Engineer: The target is a DUF6942 family protein from Gammaproteobacteria: MSHLVGLGDSNFRLAIYIENRPPLDEYQNLMSLRPMQSGEISHIAQSTGNHWRKIFNVYAKLIDQLWPSAYNSWQDYRDHKLLQAGSQLALLFSKPDISVAGRIHVIAGKGYAAKLGYDIEKLSQPVVEGGKDFGVSVDQSLIVIPYLDYRQLSNAKIDLLVELIGQLTPSGQ

The starting binder is a nanobody: DVQLQESGGGLVQAGGSLRLSCAASGSDFEPYRAGWWRQAPGKEREFVARIKSDGSIRLADSVKGRFTISIDSAENTLALQMNRLKPEDTAVYYCFANAGDFYWGQGTQVTVSS

Modelled complex:
């Protein structure tokens, strides 16, 4: 059993793994996985600046396209549900534990993925437009993606990522 | 309990055409995006085409100008018209749909002989 550290729902079906933590003592010293609270994302963005605002925005945009909700916008979803209890999502600072079935693992950044032992050379790059920036392992339910930054993971690449995540969820098995 | 079922596959000579169809068996099935992937023997599954509920279309570069994706609103079925087929198009073709969860069909074989 690996020890999980991060923000989100302990009953997650999808996790994004990221190398850095918000530069606030609470997150730097975090030792477990815990749900976020309403307003917490906004607080992090206000306290630390645009870097973390962009990360949460990209995450919210991805989920809004992947699993649309009753919220009026991806911004409303970000503020009221993303990474909170019941969201089934996590943002993890610890390494993936692929031993737990039914989870999708998304590693943000080729460099970080390589440090974790998930070299793109050992993963397949899907034969799709823009797919060279992604690495996929179907049997590990794992994808390496560009870092969570609008310039690296544009709306077009988010659209592609949704299709790739679908490839990992074989309902017809 | 939604099931997707492909039809229209088969054997065709190079230069020929096939039309694949995909039908959903569940009630109240309203996907946001639907499309086709294919898998040739010994290769990874690859994207072919998708259409979103807003009408936007994405096609793989290898099929642009030859394949057309559409929704038949009268039959509520997804279609893939495949023209000027090449031996390289030989694969099992899977339809998919995203309607909150992802659904995949069982696949239909397309074989293009030279």
């Amino acid at each position: 059993m690996s020890h999980l550290v991060g923000l989100g729902d302990s009953n997650f079906r999808l996790a994004i793994y990221i190398e850095n933590r918000p530069p606030l003592d609470e997150y730097q010293n975090l030792m477990s996985l815990r749900p976020m609270q309403s307003g917490e994302i906004s607080h992090i963005a206000q306290s630390t600046g645009n870097h973390w605002r962009k990360i949460f925005n990209v995450y919210a945009k991805l989920i809004d396209q992947l699993w649309p909700s009753a919220y009026n916008s991806w911004q409303d979803y970000r503020d009221h549900k993303l990474l909170q209890a019941g969201s089934q999502l996590a943002l993890l600072f610890s390494k993936p534990d692929i031993s737990v079935a039914g989870r999708i693992h998304v590693i943000a950044g080729k460099g970080y993925a390589a440090k974790l032992g998930y070299d793109i050379e050992k993963l397949s790059q899907p034969v799709v437009e823009g797919g060279k920036d992604f690495g996929v392992s179907v049997d590990q339910s794992l994808i390496v993606i560009p870092y969570l930054d609008y310039r690296q993971l544009s709306n077009a690449k988010i659209d592609l990522l949704v299709e790739l995540i679908g490839q990992l969820t074989p309902s017809g098995q | 309990d939604v099931q997707l079922q492909e039809s229209g596959g088969g054997l065709v000579q190079a230069g020929g055409s096939l039309r694949l169809s995909c039908a959903a068996s569940g009630s109240d099935f309203e996907p946001y995006r639907a499309g086709w992937w294919r898998q040739a023997p010994g290769k990874e599954r690859e994207f072919v085409a998708r259409i979103k509920s807003d009408g936007s279309i994405r096609l793989a570069d290898s099929v642009k100008g030859r394949f057309t994706i559409s929704i038949d609103s009268a039959e509520n079925t997804l279609a893939l018209q495949m023209n000027r087929l090449k031996p390289e198009d030989t694969a099992v073709y899977y339809c998919f749909a995203n309607a909150g969860d992802f659904y995949w069909g069982q696949g239909t074989q397309v074989t293009v002989s030279s």

How does it sit?

Analyst: Every structure here is predicted, and every binding outcome is inferred from those models rather than measured. Numbering runs sequentially along each chain, without an antibody scheme.

The binder's Arg33, Arg50, Lys52 and Arg58 form salt bridges with Asp159 on a target helix, and the first two also pair with target Glu163. In CDR3, binder Asn98 hydrogen-bonds to the backbone of target Leu66, while Phe102 lies against target Leu66, Val162 and Gly166. Framework residues Trp37 and Trp104 add packing along the helix.

Engineer: Besides its salt bridges, binder Arg33 rests against target Val162 and Glu163. Does R33Y raise predicted binding?

Analyst: It doesn't; it lowers it. No reliable pose emerges, but tyrosine presumably cannot replace a positive charge shared between two acids.

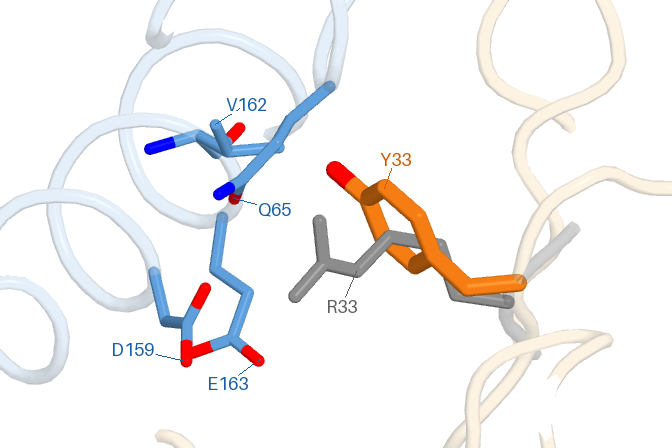
R33Y near target Asp159, Val162 and Glu163, with the old side chain gray, the new one orange and target residues blue. Dashes in these pictures mark polar contacts in a single prediction; the text goes by what most predictions agree on, which may be fewer bonds.

Engineer: Binder Arg58 pairs with target Asp159. Is R58K better, worse or equivalent?

Analyst: A worse binder in the prediction, with an uncertain pose. Lysine keeps the charge, so arginine's reach or its broader hydrogen-bonding group may matter.

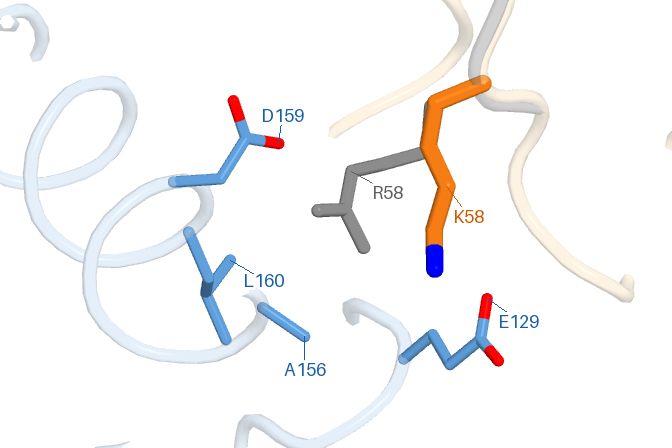
R58K laid onto the earlier pose, near target Ala156, Asp159 and Leu160.

Engineer: R33I+R58Y+G100F replaces both those arginines and binder Gly100, whose backbone hydrogen-bonds to target Trp67. Is that enhancing, neutral or detrimental?

Analyst: Detrimental to predicted affinity. The mutant cannot be placed confidently. Losing two positive charges is a plausible cause, though the mutations aren't separated.

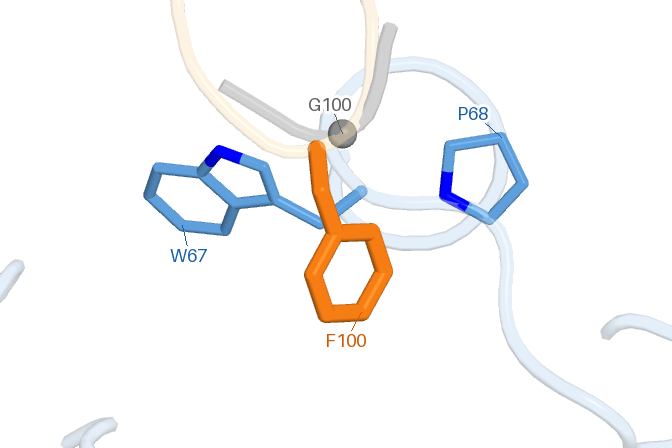
G100F laid onto the earlier pose, beside target Trp67 and Pro68.

Engineer: Binder Arg50 bridges both target acids, Phe96 touches target Glu163, and Asn98 bonds to target Leu66. Should I expect R50V+F96L+N98R to leave binding intact?

Analyst: Expect a change for the worse. There is no dependable pose. Valine cannot keep the salt bridges, but any of the three could contribute.

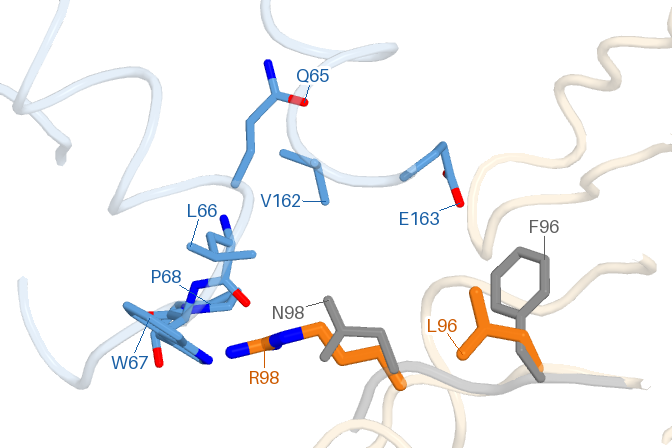
N98R and F96L overlaid on the earlier pose, near target Leu66, Val162 and Glu163.

Engineer: R50Y+N98F+F102Y alters binder Arg50 and Asn98 again, plus the ring against target Leu66 and Val162. Is it a poorer binder than the incumbent, still the starting design?

Analyst: Yes, it is predicted to be poorer, and its placement is unclear. The added rings probably cannot compensate for the lost charge and hydrogen bond.

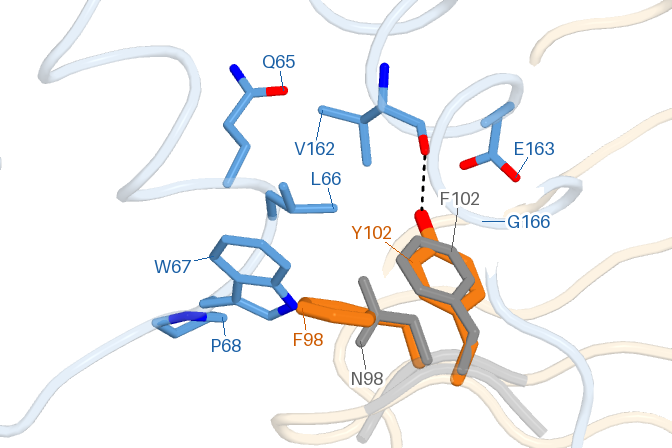
F102Y and N98F near target Leu66, Val162 and Gly166.

Engineer: Does F96L alone, changing the ring that touches target Glu163, raise predicted binding?

Analyst: It does, greatly, and becomes the incumbent. Binder Leu96 rests on target Gly166, and binder Arg58 gains contact with target Leu160. The smaller hydrophobic side chain may let the helix settle more snugly. The earlier triple mutant concealed this benefit.

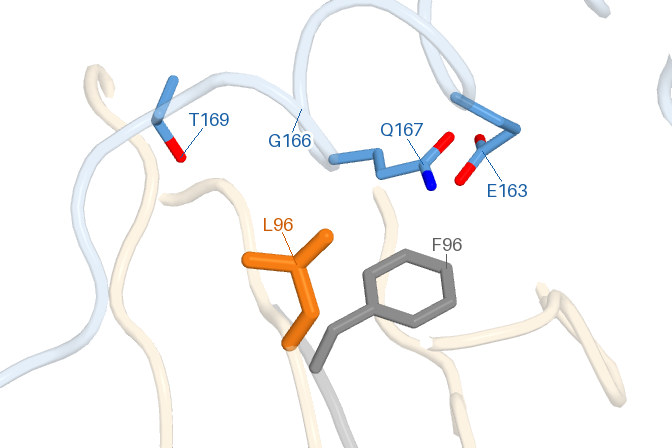
F96L beside target Glu163, Gly166 and Gln167.

Engineer: Binder Tyr32 touches target Pro68, Arg50 bridges the acids, and Phe102 now covers target Leu66, Gly166 and Thr169. Is Y32K+R50Q+F102G better, worse or equivalent?

Analyst: A far worse binder by prediction, without a trustworthy pose. Removing both salt bridges and a large nonpolar surface at these positions likely weakens two parts of the interface together.

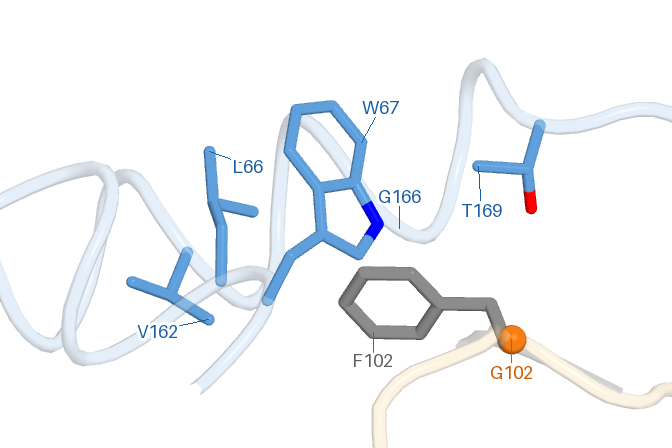
F102G laid onto the earlier pose, near target Leu66, Gly166 and Thr169.

Engineer: Binder Leu96 sits against target Gly166. How would you classify L96K?

Analyst: Strongly detrimental to computed affinity. The pose is unresolved, but a charge may be costly where the interface shields it from water.

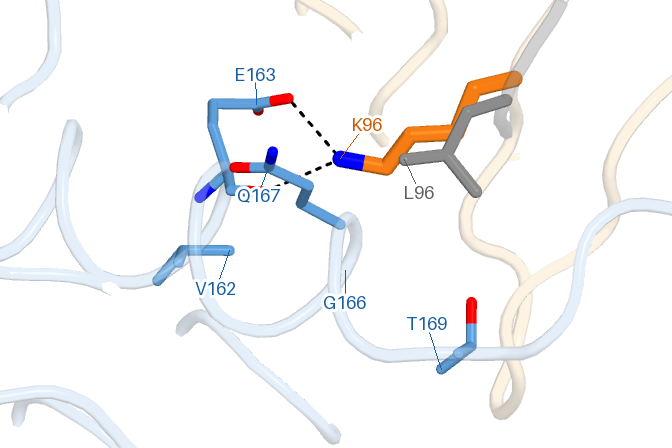
L96K near target Glu163, Gly166 and Gln167.

Engineer: Would L96T, at that same contact, leave binding intact or change it?

Analyst: The prediction changes sharply for the worse. Binder Thr96 makes no consistent contact, and Trp104 loses its hydrogen bond to the backbone of target Thr169, although binder Tyr32 gains one to that of target Leu66. Threonine is perhaps too short and polar to fill the space.

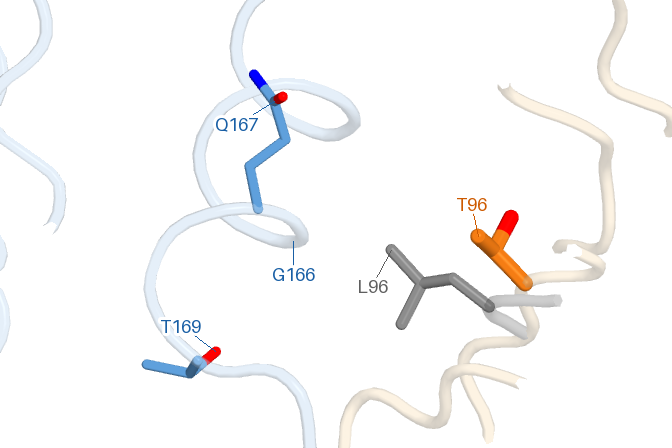
L96T near target Gly166, Gln167 and Thr169.

Engineer: F102W changes the ring over target Leu66, Gly166 and Thr169. Is it a poorer binder than the incumbent?

Analyst: No, it is predicted to be far better, and is carried forward with F96L. Binder Trp102 keeps those contacts, reaches target Trp67 and Val162, and hydrogen-bonds to the backbone of target Leu66. Its own backbone pairs with that of target Gly172. The indole seems to suit this patch by offering more surface and a hydrogen-bond donor.

Elsewhere, binder Arg45 gains hydrogen bonds to target Gln167, and binder Leu96 moves its contact to that residue. Binder Asp101 loses its salt bridge with target Arg13.

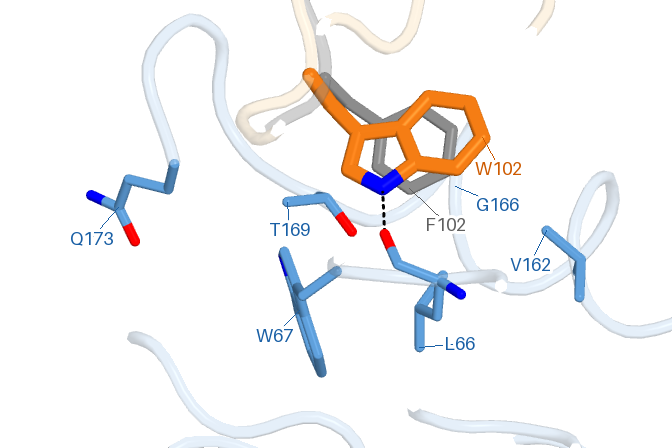
F102W among target Leu66, Trp67, Val162, Gly166 and Thr169.

Engineer: Binder Phe29 has no consistent target contact. Does F29A raise predicted binding?

Analyst: It doesn't; it lowers it greatly, leaving no reliable pose. Contacts don't explain this, though the ring may support CDR1 from within.

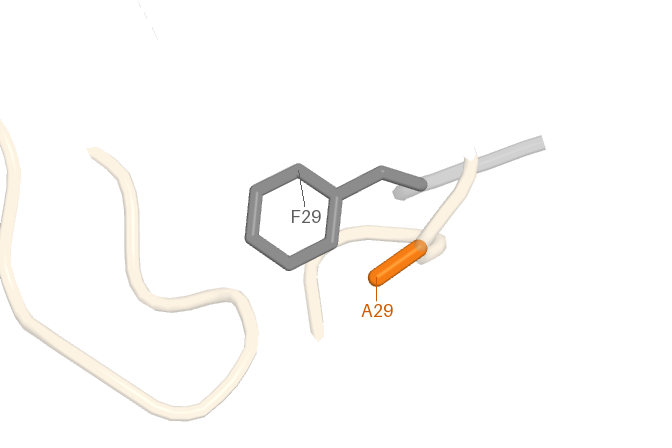
F29A, with no target residue close enough to draw.

Engineer: Binder Pro31 makes no lasting contact, Asn98 bonds to target Leu66, and Gly100 grazes target Leu66, Trp67 and Pro68. How does P31A+N98L+G100E compare with the incumbent?

Analyst: It is modelled as a far worse binder, with uncertain placement. Leucine cannot keep the side-chain hydrogen bond, and glutamate may crowd the loop, but neither effect is isolated here.

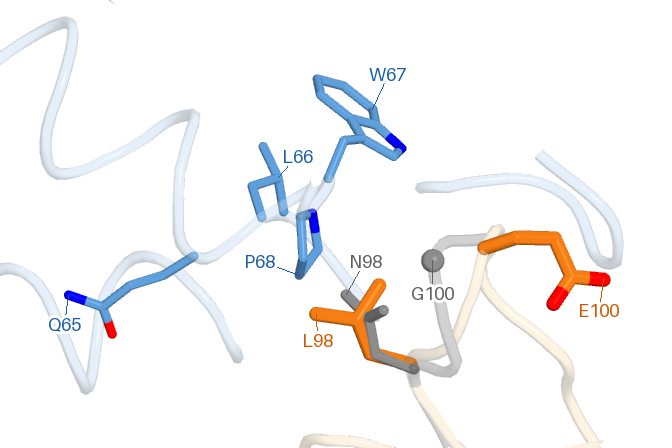
N98L and G100E overlaid on the earlier pose, beside target Leu66, Trp67 and Pro68.

Engineer: Binder Arg58 now contacts target Val128, Ala156, Asp159 and Leu160. Binder Leu59 brushes target Val128, and Leu96 meets target Gln167. Is R58F+L59R+L96R enhancing, neutral or detrimental?

Analyst: Strongly detrimental to predicted affinity, and no clear pose forms. It removes a salt bridge and again puts a charge at position 96, either of which could hurt.

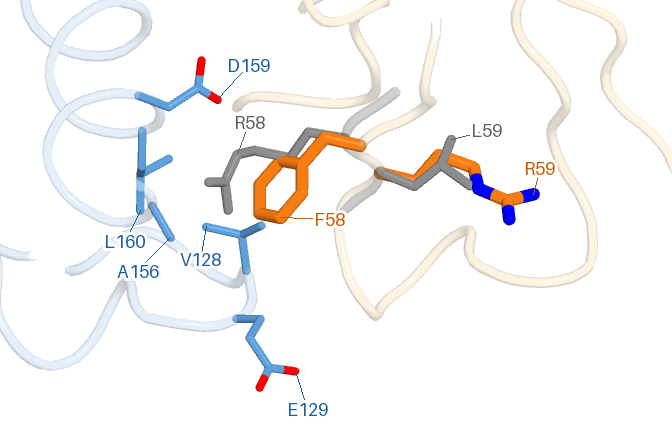
R58F and L59R laid onto the earlier pose, near target Val128, Asp159 and Leu160.

Engineer: Binder Tyr32 leans on target Pro68. Should I expect Y32H to change binding?

Analyst: Expect it to stay about the same, so the incumbent remains. Histidine still meets that proline, suggesting a smaller ring suffices.

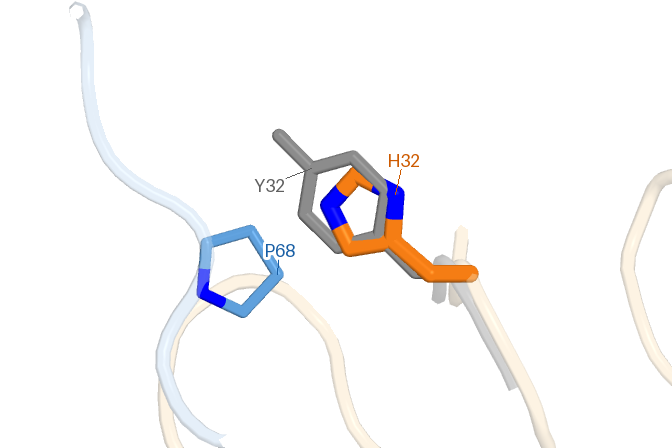
Y32H beside target Pro68.

Engineer: N98L alone replaces the amide bonded to the backbone of target Leu66. Is this mutant a poorer binder?

Analyst: Yes, by prediction. Leucine nestles against target Leu66, but the pose shifts. Binder Tyr32, Trp37 and Glu46 gain contacts, while Arg33 loses a hydrogen bond to the backbone of target Asp159 and Arg45 loses its bonds to target Gln167. Asparagine's directional bond may keep the binder aligned.

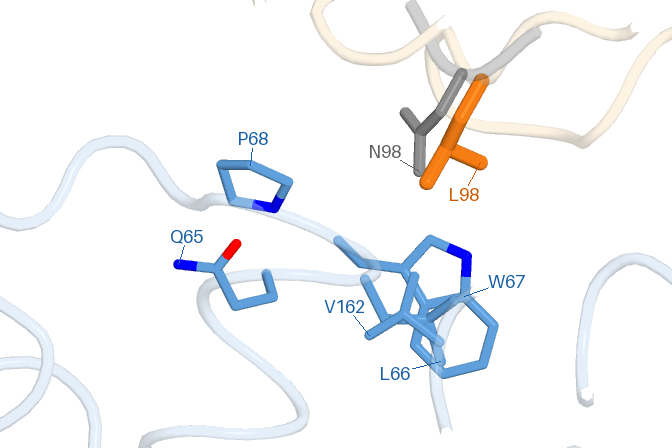
N98L near target Gln65, Leu66 and Trp67.

Engineer: P31A+Y32Q+L96F changes binder Pro31, which lacks a regular partner, and the residues touching target Pro68 and Gln167. Does it raise predicted binding?

Analyst: It doesn't; it lowers it. Binder Gln32 still touches target Pro68, but Phe96 finds no stable contact. Binder Arg45 and Arg58 lose hydrogen bonds to target Gln167 and Ala156, respectively. Those losses may outweigh the gains, which include a salt bridge from Arg58 to target Glu163.

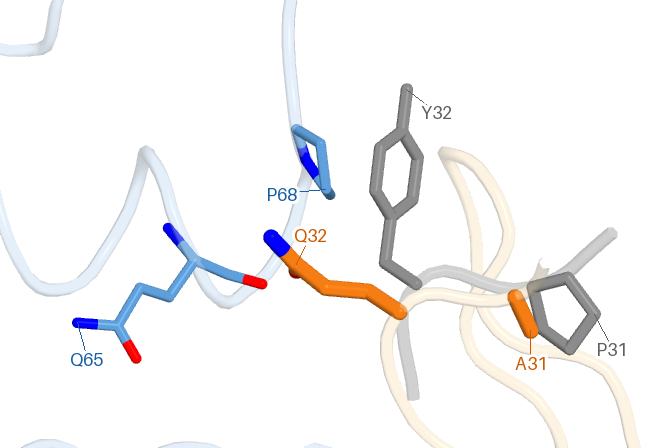
Y32Q and P31A near target Gln65 and Pro68.

Engineer: Y32H+L96F+A99Y changes those same contacts with target Pro68 and Gln167, plus binder Ala99, which has no consistent partner. Better, worse or equivalent?

Analyst: A better binder in the prediction, and the new incumbent. Binder His32 stays on target Pro68, Phe96 only grazes target Glu163, and Tyr99 makes no lasting contact. Binder Arg33, Arg45 and Asp61 lose interactions, so contacts don't explain the gain. A99Y never appears alone and cannot be given the credit.

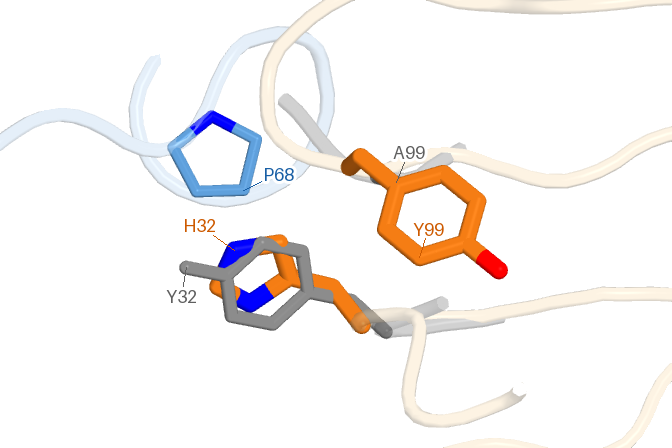
Y32H and A99Y with target Pro68.

Engineer: Which design is best overall?

Analyst: That one, which is Y32H+A99Y+F102W relative to the start, with position 96 back to phenylalanine. It is predicted to bind far better than the starting design, with a confidently modelled interface: DVQLQESGGGLVQAGGSLRLSCAASGSDFEPHRAGWWRQAPGKEREFVARIKSDGSIRLADSVKGRFTISIDSAENTLALQMNRLKPEDTAVYYCFANYGDWYWGQGTQVTVSS

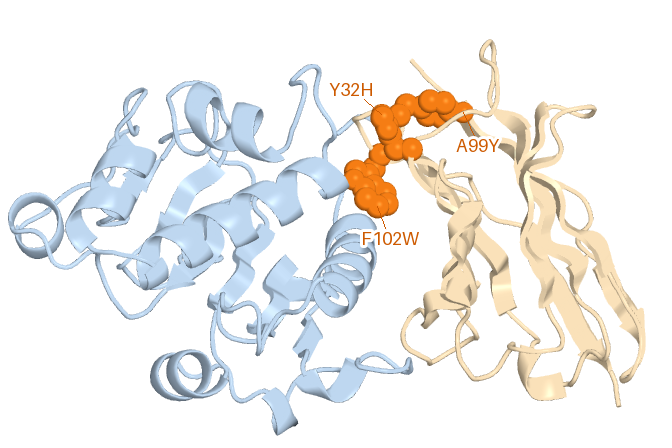
The final complex, with the target pale blue, the binder pale orange and side chains differing from the start as orange spheres.

Engineer: What does this target want from a binder?

Analyst: The predictions favor positive side chains facing target Asp159 and Glu163, supplied by binder Arg33, Arg50, Lys52 and Arg58. They favor tryptophan at binder position 102, covering the patch around target Leu66 and Val162, and asparagine at 98 for a hydrogen bond to the target backbone. Framework Trp37 and Trp104 remain against the helix, though neither is varied.

Binder position 96 appears to need a sizeable hydrophobic residue, with leucine or phenylalanine preferred according to the accompanying mutations. Position 32 accepts tyrosine or histidine. The predictions argue against replacing the interface arginines, even with lysine at 58, against a positive or small polar residue at 96, and against trimming binder Phe29 merely because it makes no consistent contact with the target.